Q: The target is the Yippee domain of protein yippee-like F37A8.5 from Caenorhabditis elegans.

Target sequence: RCYSCIHCRANLAAHAELISKSFQGSQGKAYLFNAVVNVGCGPAEERVLLTGLHAVADIYCEICKTTLGWKYEHAFESSQKYKEGKFIIELAHMVKDN

Starting antibody Fv: VH: QVELVQSGAEVKKPGESLKISCKGSGYTFTKYDVGWVRQAPGKGLEWMGEIYAGYNNIEYSPSFQGQVTISADKSISTAYLQWSSLKASDTAMYYCAREGLPLDGLDYWGQGTLVTVSS VL: DIALTQPASVSGSPGQSITISCTGTSSNIGGTGEVSWYQQHPGKAPKLMIYEVSKRPSGVSNRFSGSKSGNTASLTISGLQAEDEADYYCSSFDTSLVADVFGGGTKLTVL

Predicted complex (target, then binder):
């Protein structure tokens, strides 16, 4: 039970690593994961998100290089610190393997 | 104006199948989850599962995994909850509700579908 | 059976404030789980009163407020009114179950 890259089917995250379903990216609904595999990160940038200022890095599939979402590098609001080091993958870029 | 309209009340016998519906309007159906919540008579709320129709992503509560089927037909903005073989213990009110994004909660609810299963 | 724990009932007089507690674990309220609160009048669908621990949807009175500390979330209703008499449910995402869970519900009586 995992989530895989929609393009190349590389394993990205275990179902047990899902920590929130209530996120949104530019492509729609997104999931927050505690840990991922086969995922590369771009450079961190500061962005103002709905929940405040964050430093985030775009993430991509290491195998096929398709864009996946982002990684939270830093959260400037204390209530948002639980996101640091966590990964967002948009549902547009993954499939659930049962 | 966001609205969720559910199919009408059902009276069934044990062993019968059933599929109930939840039609969303007033919003882009494929960009929000539709969740299903059970409430047995005189009891509390139980989260059953949800569907994100945009990518046909379905999540189940462990308590309901394998007990029901959640689906959607995005061409008519409708989510479904389905049993292959009803039990008397399935007697309950069933609500559909939209999970708002980024709003982490069920912000719009259907009127409920009462399902009565008796022998 | 891994429900969030709420008192079965609470009561208060018009104009008073009351607090309804919701106690979970480190896998939900005490961890990364956000908290929502729902009001349900008899024979009606639930209504979202609080999301993300402490935020109110548009159209919900500022008499309703939410908070959490450790494993416990609280819904506070100030200036109690007769129409506040209802059942109240908390909810959070549980990372061990990978599922949303509800509390058992609290009946609020306005005396």
């Amino acid at each position: 039970r995992c989530y895989s890259c929609i393009h190349c089917r590389a394993n990205l995250a275990a179902h047990a690593e899902l920590i929130s379903k209530s996120f949104q990216g530019s492509q729609g609904k997104a999931y927050l994961f505690n840990a991922v595999v086969n995922v590369g990160c771009g450079p961190a940038e500061e962005r103002v998100l709905l929940t405040g200022l964050h430093a985030v890095a775009d993430i991509y599939c290491e195998i096929c290089k398709t864009t996946l979402g982002w990684k939270y590098e830093h959260a400037f609001e204390s209530s948002q610190k639980y996101k640091e080091g966590k990964f967002i993958i948009e549902l547009a870029h993954m499939v659930k393997d049962n | 104006q966001v609205e969720l309209v559910q199919s009408g009340a059902e009276v069934k016998k044990p062993g019968e199948s059933l599929k109930i519906s939840c039609k969303g309007s007033g919003y882009t159906f494929t960009k929000y989850d539709v969740g299903w919540v059970r409430q047995a008579p005189g009891k509390g709320l139980e989260w059953m599962g949800e569907i994100y129709a945009g990518y046909n992503n379905i999540e189940y509560s462990p308590s309901f995994q394998g007990q029901v089927t959640i689906s959607a037909d995005k061409s008519i903005s409708t989510a479904y909850l389905q049993w292959s073989s009803l039990k008397a213990s399935d007697t309950a009110m069933y609500y559909c509700a939209r999970e708002g994004l980024p709003l982490d909660g069920l912000d719009y609810w259907g009127q409920g579908t009462l399902v009565t299963v008796s022998s | 059976d891994i429900a969030l724990t709420q008192p079965a009932s609470v009561s208060g007089s018009p104009g008073q404030s009351i607090t309804i507690s919701c106690t979970g674990t480190s896998s939900n309220i005490g961890g990364t789980g956000e908290v929502s609160w729902y009001q349900q009048h008899p024979g009606k669908a639930p209504k979202l009163m609080i999301y993300e621990v402490s935020k109110r949807p548009s159209g919900v009175s500022n008499r309703f407020s939410g908070s959490k500390s450790g494993n416990t979330a609280s819904l506070t209703i100030s200036g109690l009114q007769a129409e506040d008499e209802a059942d109240y449910y908390c909810s959070s995402f549980d990372t061990s179950l990978v599922a949303d869970v509800f509390g058992g519900g609290t009946k609020l009586t306005v005396l």

All structures and effects on binding described here come from computer prediction, not laboratory measurement.

With each chain numbered sequentially, is binding enhanced by changing heavy-chain aspartate 33 to glutamine and isoleucine 58 to tryptophan?

A: No, predicted binding is essentially unaltered, so the starting design remains the incumbent. Heavy-chain Gln33 trades a salt bridge with target Lys29 for hydrogen bonds to target Lys29 and Tyr31. Heavy-chain Trp58 rests against target Lys96, previously only grazed, and bonds to it through the backbone. Heavy-chain Asn57 loses its hydrogen bond to target Tyr31, so gains and losses may cancel.

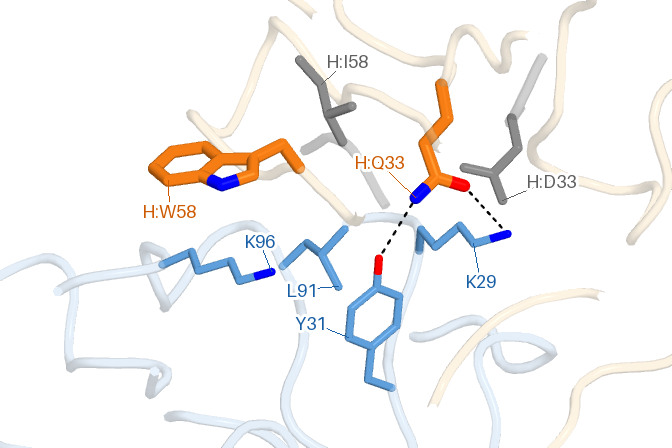
Heavy-chain aspartate 33 to glutamine and isoleucine 58 to tryptophan, with old side chains gray, new ones orange, and target Lys29, Tyr31, Leu91 and Lys96 blue. Only one of the repeated predictions is pictured each time, with dashes for its possible hydrogen bonds; the text follows the consensus of the predictions, so the two can differ.

Q: How does the mutant with heavy-chain tyrosine 52 to tryptophan and aspartate 104 to tyrosine compare with the incumbent?

A: It falls far short in predicted affinity and is dropped. In the incumbent, heavy-chain Tyr52 lies against target Lys29 and Leu91, and heavy-chain Asp104 against target Ser22. Both replacements are bulkier, but the mutant has no reliable modelled pose to explain the loss.

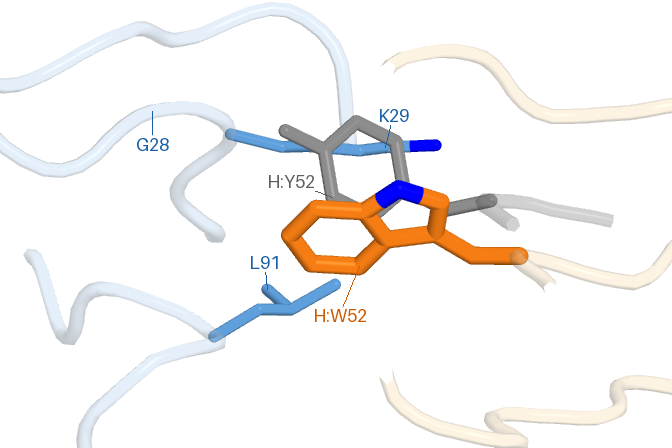
Heavy-chain tyrosine 52 to tryptophan, with target Gly28, Lys29 and Leu91.

Q: Does changing heavy-chain tyrosine 55 to leucine and light-chain phenylalanine 93 to tyrosine reduce binding?

A: Yes, it reduces predicted binding, and neither change is kept. Heavy-chain Tyr55 covers target Leu91 and Ala92, while light-chain Phe93 lies along target Leu18 through Lys21. Losing a ring or burying a hydroxyl could be costly, but the mutant's placement is too uncertain to say.

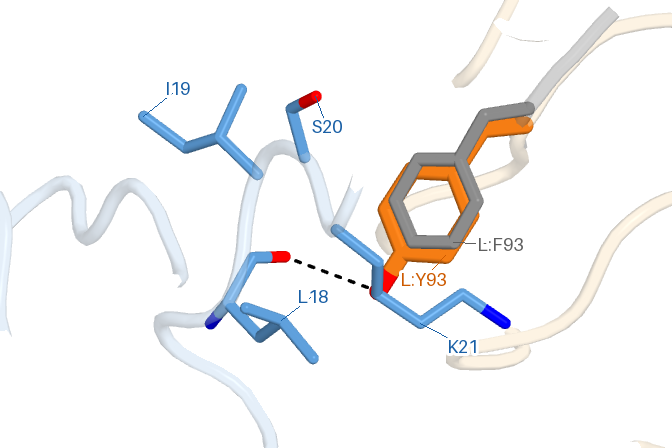
Light-chain phenylalanine 93 to tyrosine, with target Leu18, Ile19, Ser20 and Lys21.

Q: Would heavy-chain leucine 101 to isoleucine and light-chain phenylalanine 93 to isoleucine leave the antibody binding any differently?

A: Yes, it is expected to bind far more weakly, so the incumbent stays. Heavy-chain Leu101 only brushes target Gln24, whereas light-chain Phe93 makes broad contact. Losing that ring is a plausible cause, although the changes are paired and the new contacts cannot be trusted.

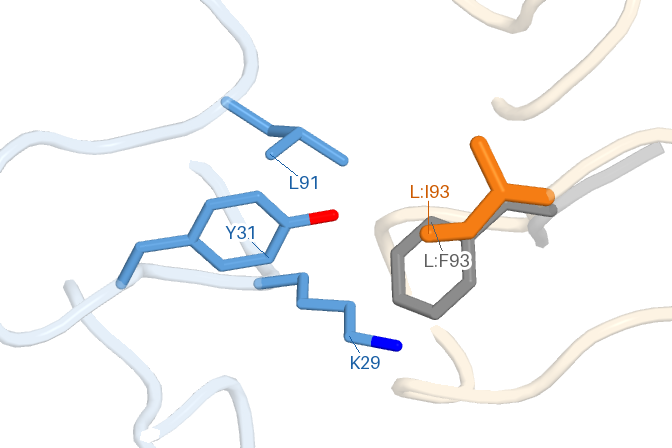
Light-chain phenylalanine 93 to isoleucine, with the old binder overlaid on the new pose and target Lys29, Tyr31 and Leu91.

Q: Is binding enhanced by heavy-chain asparagine 57 to leucine and proline 102 to alanine?

A: No, computed binding is about the same, and the mutant is set aside. Heavy-chain Leu57 exchanges the hydrogen bond to target Tyr31 for packing against target Tyr3 and Tyr31, and the heavy-chain Ala102 backbone bonds to target Gln24. Possibly offsetting this, heavy-chain Tyr52 stops packing against target Lys29, and heavy-chain Tyr55 leaves target Leu91.

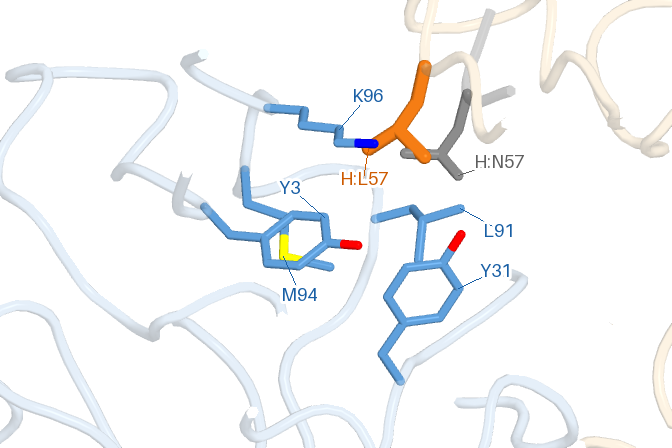
Heavy-chain asparagine 57 to leucine, with target Tyr3, Tyr31 and Leu91.

Q: How does heavy-chain leucine 103 to phenylalanine with light-chain threonine 32 to tyrosine compare with the incumbent?

A: It slightly outperforms it in predicted affinity and takes its place. Light-chain Tyr32 keeps the contact with target Tyr82 and also reaches target Ile19, a suitable nonpolar partner for a ring. Heavy-chain Phe103 skims target Ser22, where leucine had no lasting contact. Either change could contribute.

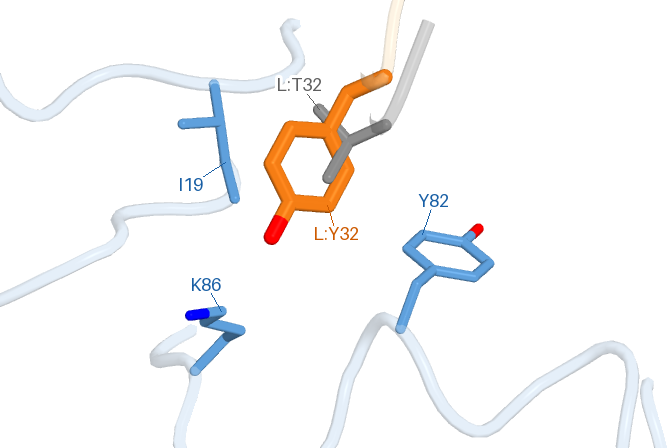
Light-chain threonine 32 to tyrosine, with target Ile19, Tyr82 and Lys86.

Q: Does changing heavy-chain aspartate 33 to serine and light-chain tyrosine 32 back to threonine reduce binding?

A: No, it greatly increases predicted binding, and both changes carry forward. Heavy-chain Ser33 hydrogen bonds to target Lys29, while heavy-chain Glu50 takes over the salt bridge. Light-chain Thr32 gives up target Ile19. Perhaps serine, smaller than aspartate or glutamine, lets the lysine settle among better partners, though its effect is not isolated.

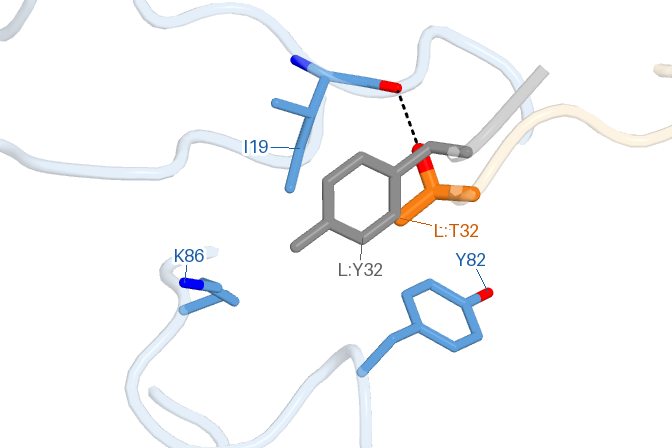
Light-chain tyrosine 32 to threonine, with target Ile19, Tyr82 and Lys86.

Q: Would light-chain valine 35 to leucine make any difference to binding?

A: No, essentially none is predicted, so valine stays. Neither side chain holds a contact with the target, and the small shifts in contacts elsewhere bring no evident advantage.

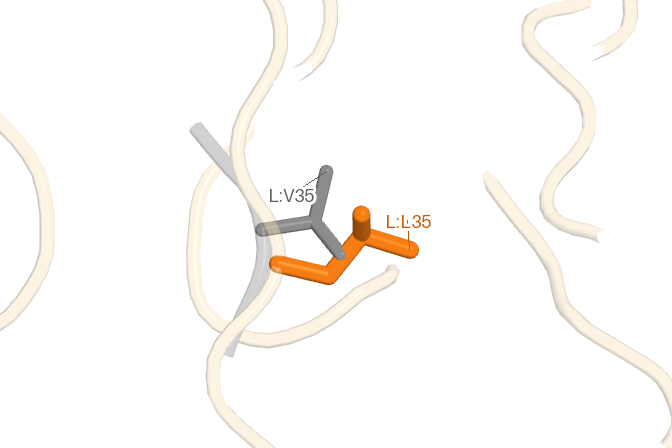
Light-chain valine 35 to leucine, with no target residue near enough to draw.

Q: Is binding enhanced by heavy-chain phenylalanine 103 to leucine and aspartate 104 to glutamate?

A: No, modelled binding is essentially unaltered, and the incumbent stands. Heavy-chain Leu103 forms a backbone hydrogen bond with target Ser22 and nestles against it and target Phe23. However, heavy-chain Glu104 loses the aspartate's contact with that serine, and light-chain Thr32 leaves target Tyr82, suggesting an even trade.

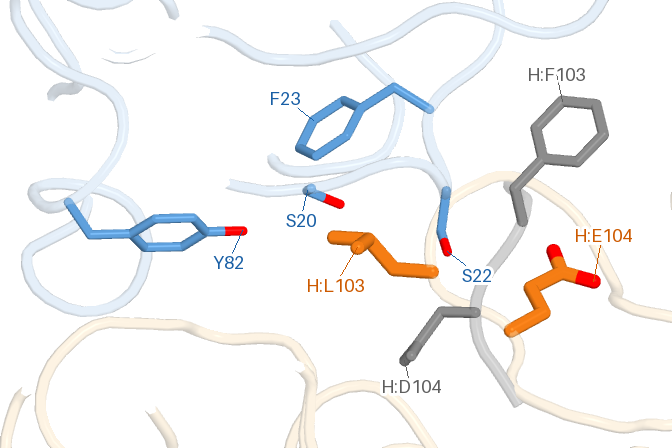
Heavy-chain phenylalanine 103 to leucine and aspartate 104 to glutamate, with the old binder overlaid on the new pose and target Ser20, Ser22, Phe23 and Tyr82.

Q: How does heavy-chain asparagine 57 to phenylalanine with light-chain phenylalanine 93 to leucine compare with the incumbent?

A: Its predicted affinity falls far short, and it is discarded. Heavy-chain Phe57 adds packing with target Tyr3, Tyr31, Met94 and Val95 but lacks the asparagine's hydrogen bond. Light-chain Leu93 retains only target Leu18 from the stretch that phenylalanine covered. Target Lys29 also loses its bonds to heavy-chain Ser33 and Glu50. The added nonpolar contact apparently cannot repay these losses.

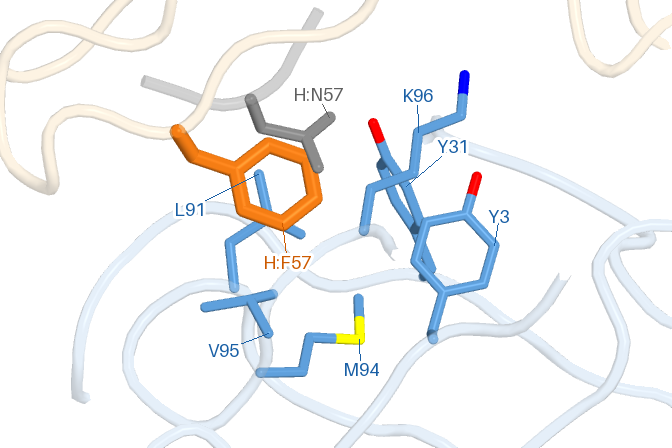
Heavy-chain asparagine 57 to phenylalanine, with target Tyr3, Tyr31, Leu91, Met94 and Val95.

Q: Does changing heavy-chain aspartate 104 to tyrosine and light-chain threonine 95 to tyrosine reduce binding?

A: Yes, predicted binding drops sharply, so neither is adopted. Heavy-chain Tyr104 loses the contact with target Ser22, and light-chain Tyr95 touches only target Ile19, as threonine does. Heavy-chain Tyr52 also loses a hydrogen bond to the target Lys29 backbone, so the added bulk may unsettle the wider interface.

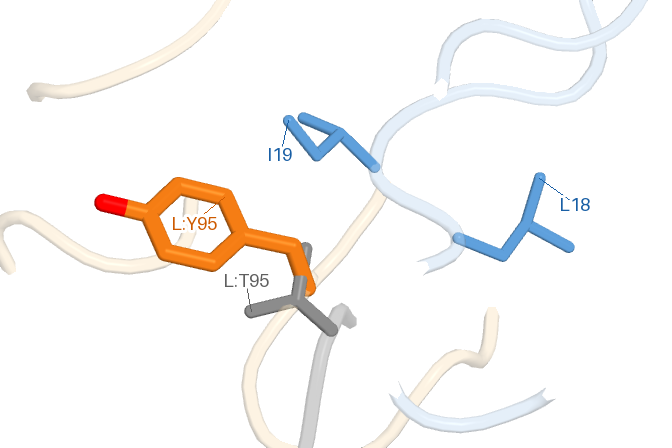
Light-chain threonine 95 to tyrosine, with target Leu18 and Ile19.

Q: Would heavy-chain glycine 100 to alanine and light-chain threonine 32 to tyrosine leave the antibody binding differently?

A: Yes, it is predicted to bind slightly more strongly and becomes the incumbent. Light-chain Tyr32 again adds target Ile19 to its contact with target Tyr82. Heavy-chain Ala100, like glycine, makes no persistent contact, though it might stiffen its loop, so the credit cannot be assigned.

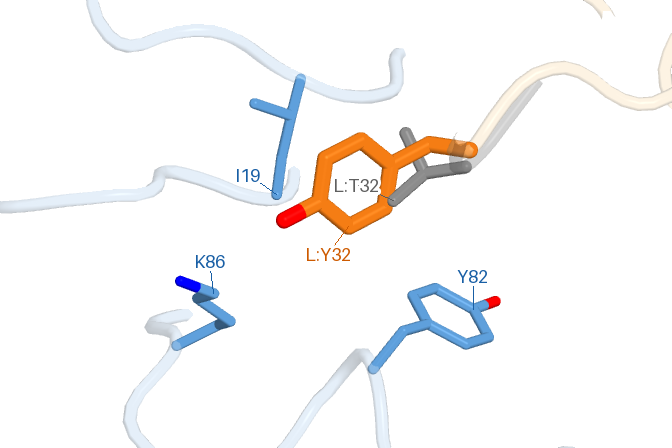
Light-chain threonine 32 to tyrosine, with target Ile19, Tyr82 and Lys86.

Q: Is binding enhanced by heavy-chain aspartate 104 to tyrosine alone?

A: Yes, predicted binding is slightly enhanced, and the change is kept. Both residues merely graze target Ser22, so the benefit may be indirect: heavy-chain Glu99 now presses against target Lys29, and light-chain Glu34 hydrogen bonds to target Ser20. The earlier losses with this tyrosine may therefore reflect its companion changes or the different backgrounds.

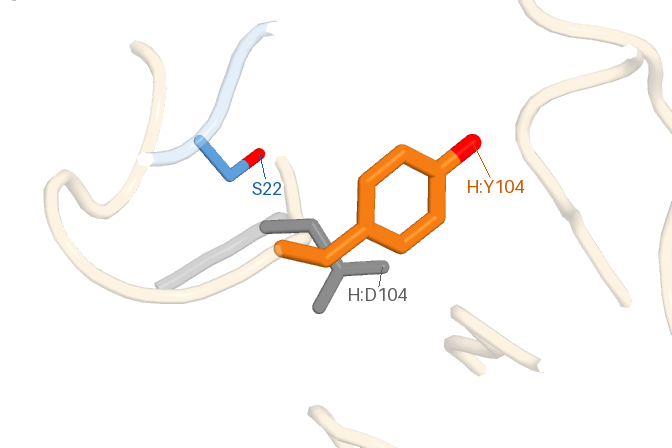
Heavy-chain aspartate 104 to tyrosine, with target Ser22.

Q: How does heavy-chain tyrosine 32 to histidine with light-chain glycine 33 to glutamate compare with the incumbent?

A: It matches it closely in computed affinity and is not retained. Heavy-chain position 32 has no stable target contact either way. Light-chain Glu33, unlike glycine, just reaches target Ser79 and Tyr82, probably too lightly to matter.

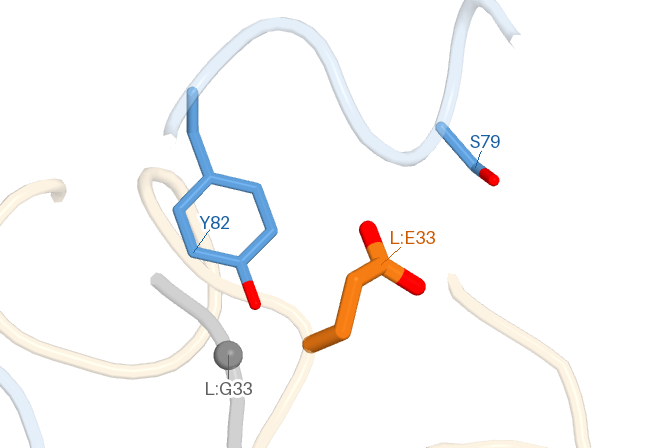
Light-chain glycine 33 to glutamate, with target Ser79 and Tyr82.

Q: Does heavy-chain tyrosine 104 to glutamine reduce binding?

A: Yes, it reduces predicted binding, so tyrosine stays. Heavy-chain Gln104 makes more direct contact, hydrogen bonding to target Ser20 and resting against target Ser22. Yet light-chain Glu34 loses its bond to target Ser20, light-chain Tyr32 leaves target Ile19, and heavy-chain Glu99 stops packing against target Lys29. Glutamine seems to gain contacts at its neighbours' expense.

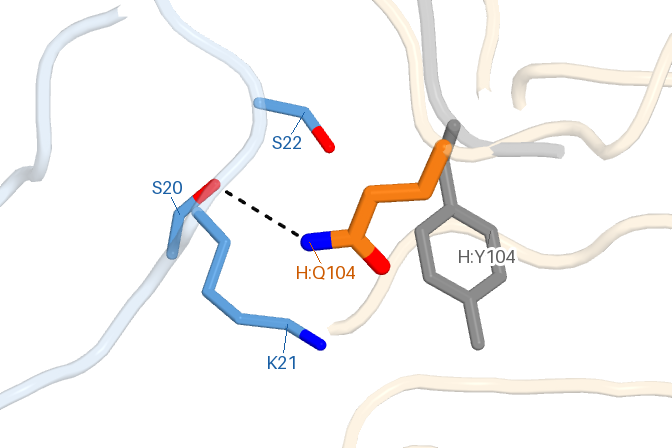
Heavy-chain tyrosine 104 to glutamine, with target Ser20, Lys21 and Ser22.

Q: Which design is best overall?

A: The predictions favor this one: VH: QVELVQSGAEVKKPGESLKISCKGSGYTFTKYSVGWVRQAPGKGLEWMGEIYAGYNNIEYSPSFQGQVTISADKSISTAYLQWSSLKASDTAMYYCAREALPFYGLDYWGQGTLVTVSS VL: DIALTQPASVSGSPGQSITISCTGTSSNIGGYGEVSWYQQHPGKAPKLMIYEVSKRPSGVSNRFSGSKSGNTASLTISGLQAEDEADYYCSSFDTSLVADVFGGGTKLTVL

It carries heavy-chain aspartate 33 to serine, glycine 100 to alanine, leucine 103 to phenylalanine and aspartate 104 to tyrosine, plus light-chain threonine 32 to tyrosine. Its interface is confidently modelled, and it is predicted to bind far better than the starting design.

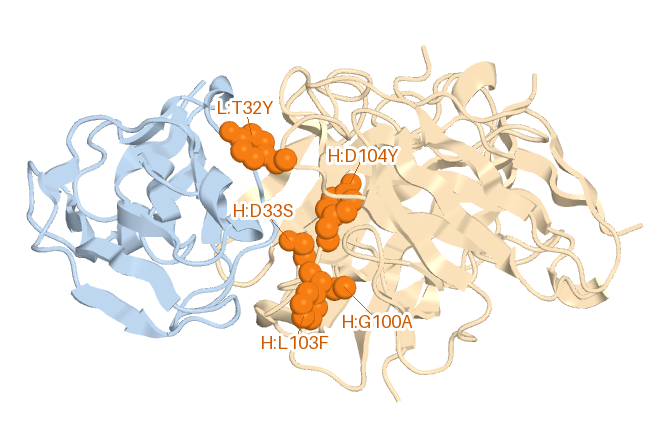
The whole final complex, with the target pale blue, the binder pale orange and side chains that differ from the start as orange spheres.

Q: What does this target want from a binder?

A: The predictions favor acidic partners for its lysines: heavy-chain Glu50 and light-chain Asp100 for target Lys21, heavy-chain Glu50 and Glu99 for target Lys29, and heavy-chain Glu59 for target Lys96. Small, neutral heavy-chain Ser33 beside target Lys29 accompanies the largest gain, while heavy-chain Asn57 and Glu59 supply hydrogen bonds to target Tyr31.

They also favor aromatic rings on its nonpolar patches: light-chain Phe93 along target Leu18 through Lys21, and heavy-chain Tyr52 and Tyr55 around target Leu91. Heavy-chain Tyr104 offers a slight predicted benefit, as may light-chain Tyr32 across target Ile19 and Tyr82.

The predictions argue against replacing light-chain Phe93, since mutants with tyrosine, isoleucine or leucine there all fare worse, though each carries a second change. With the same caveat, they discourage enlarging heavy-chain Tyr52 or light-chain Thr95. New contacts appear to be worth little when they displace those already holding the interface together.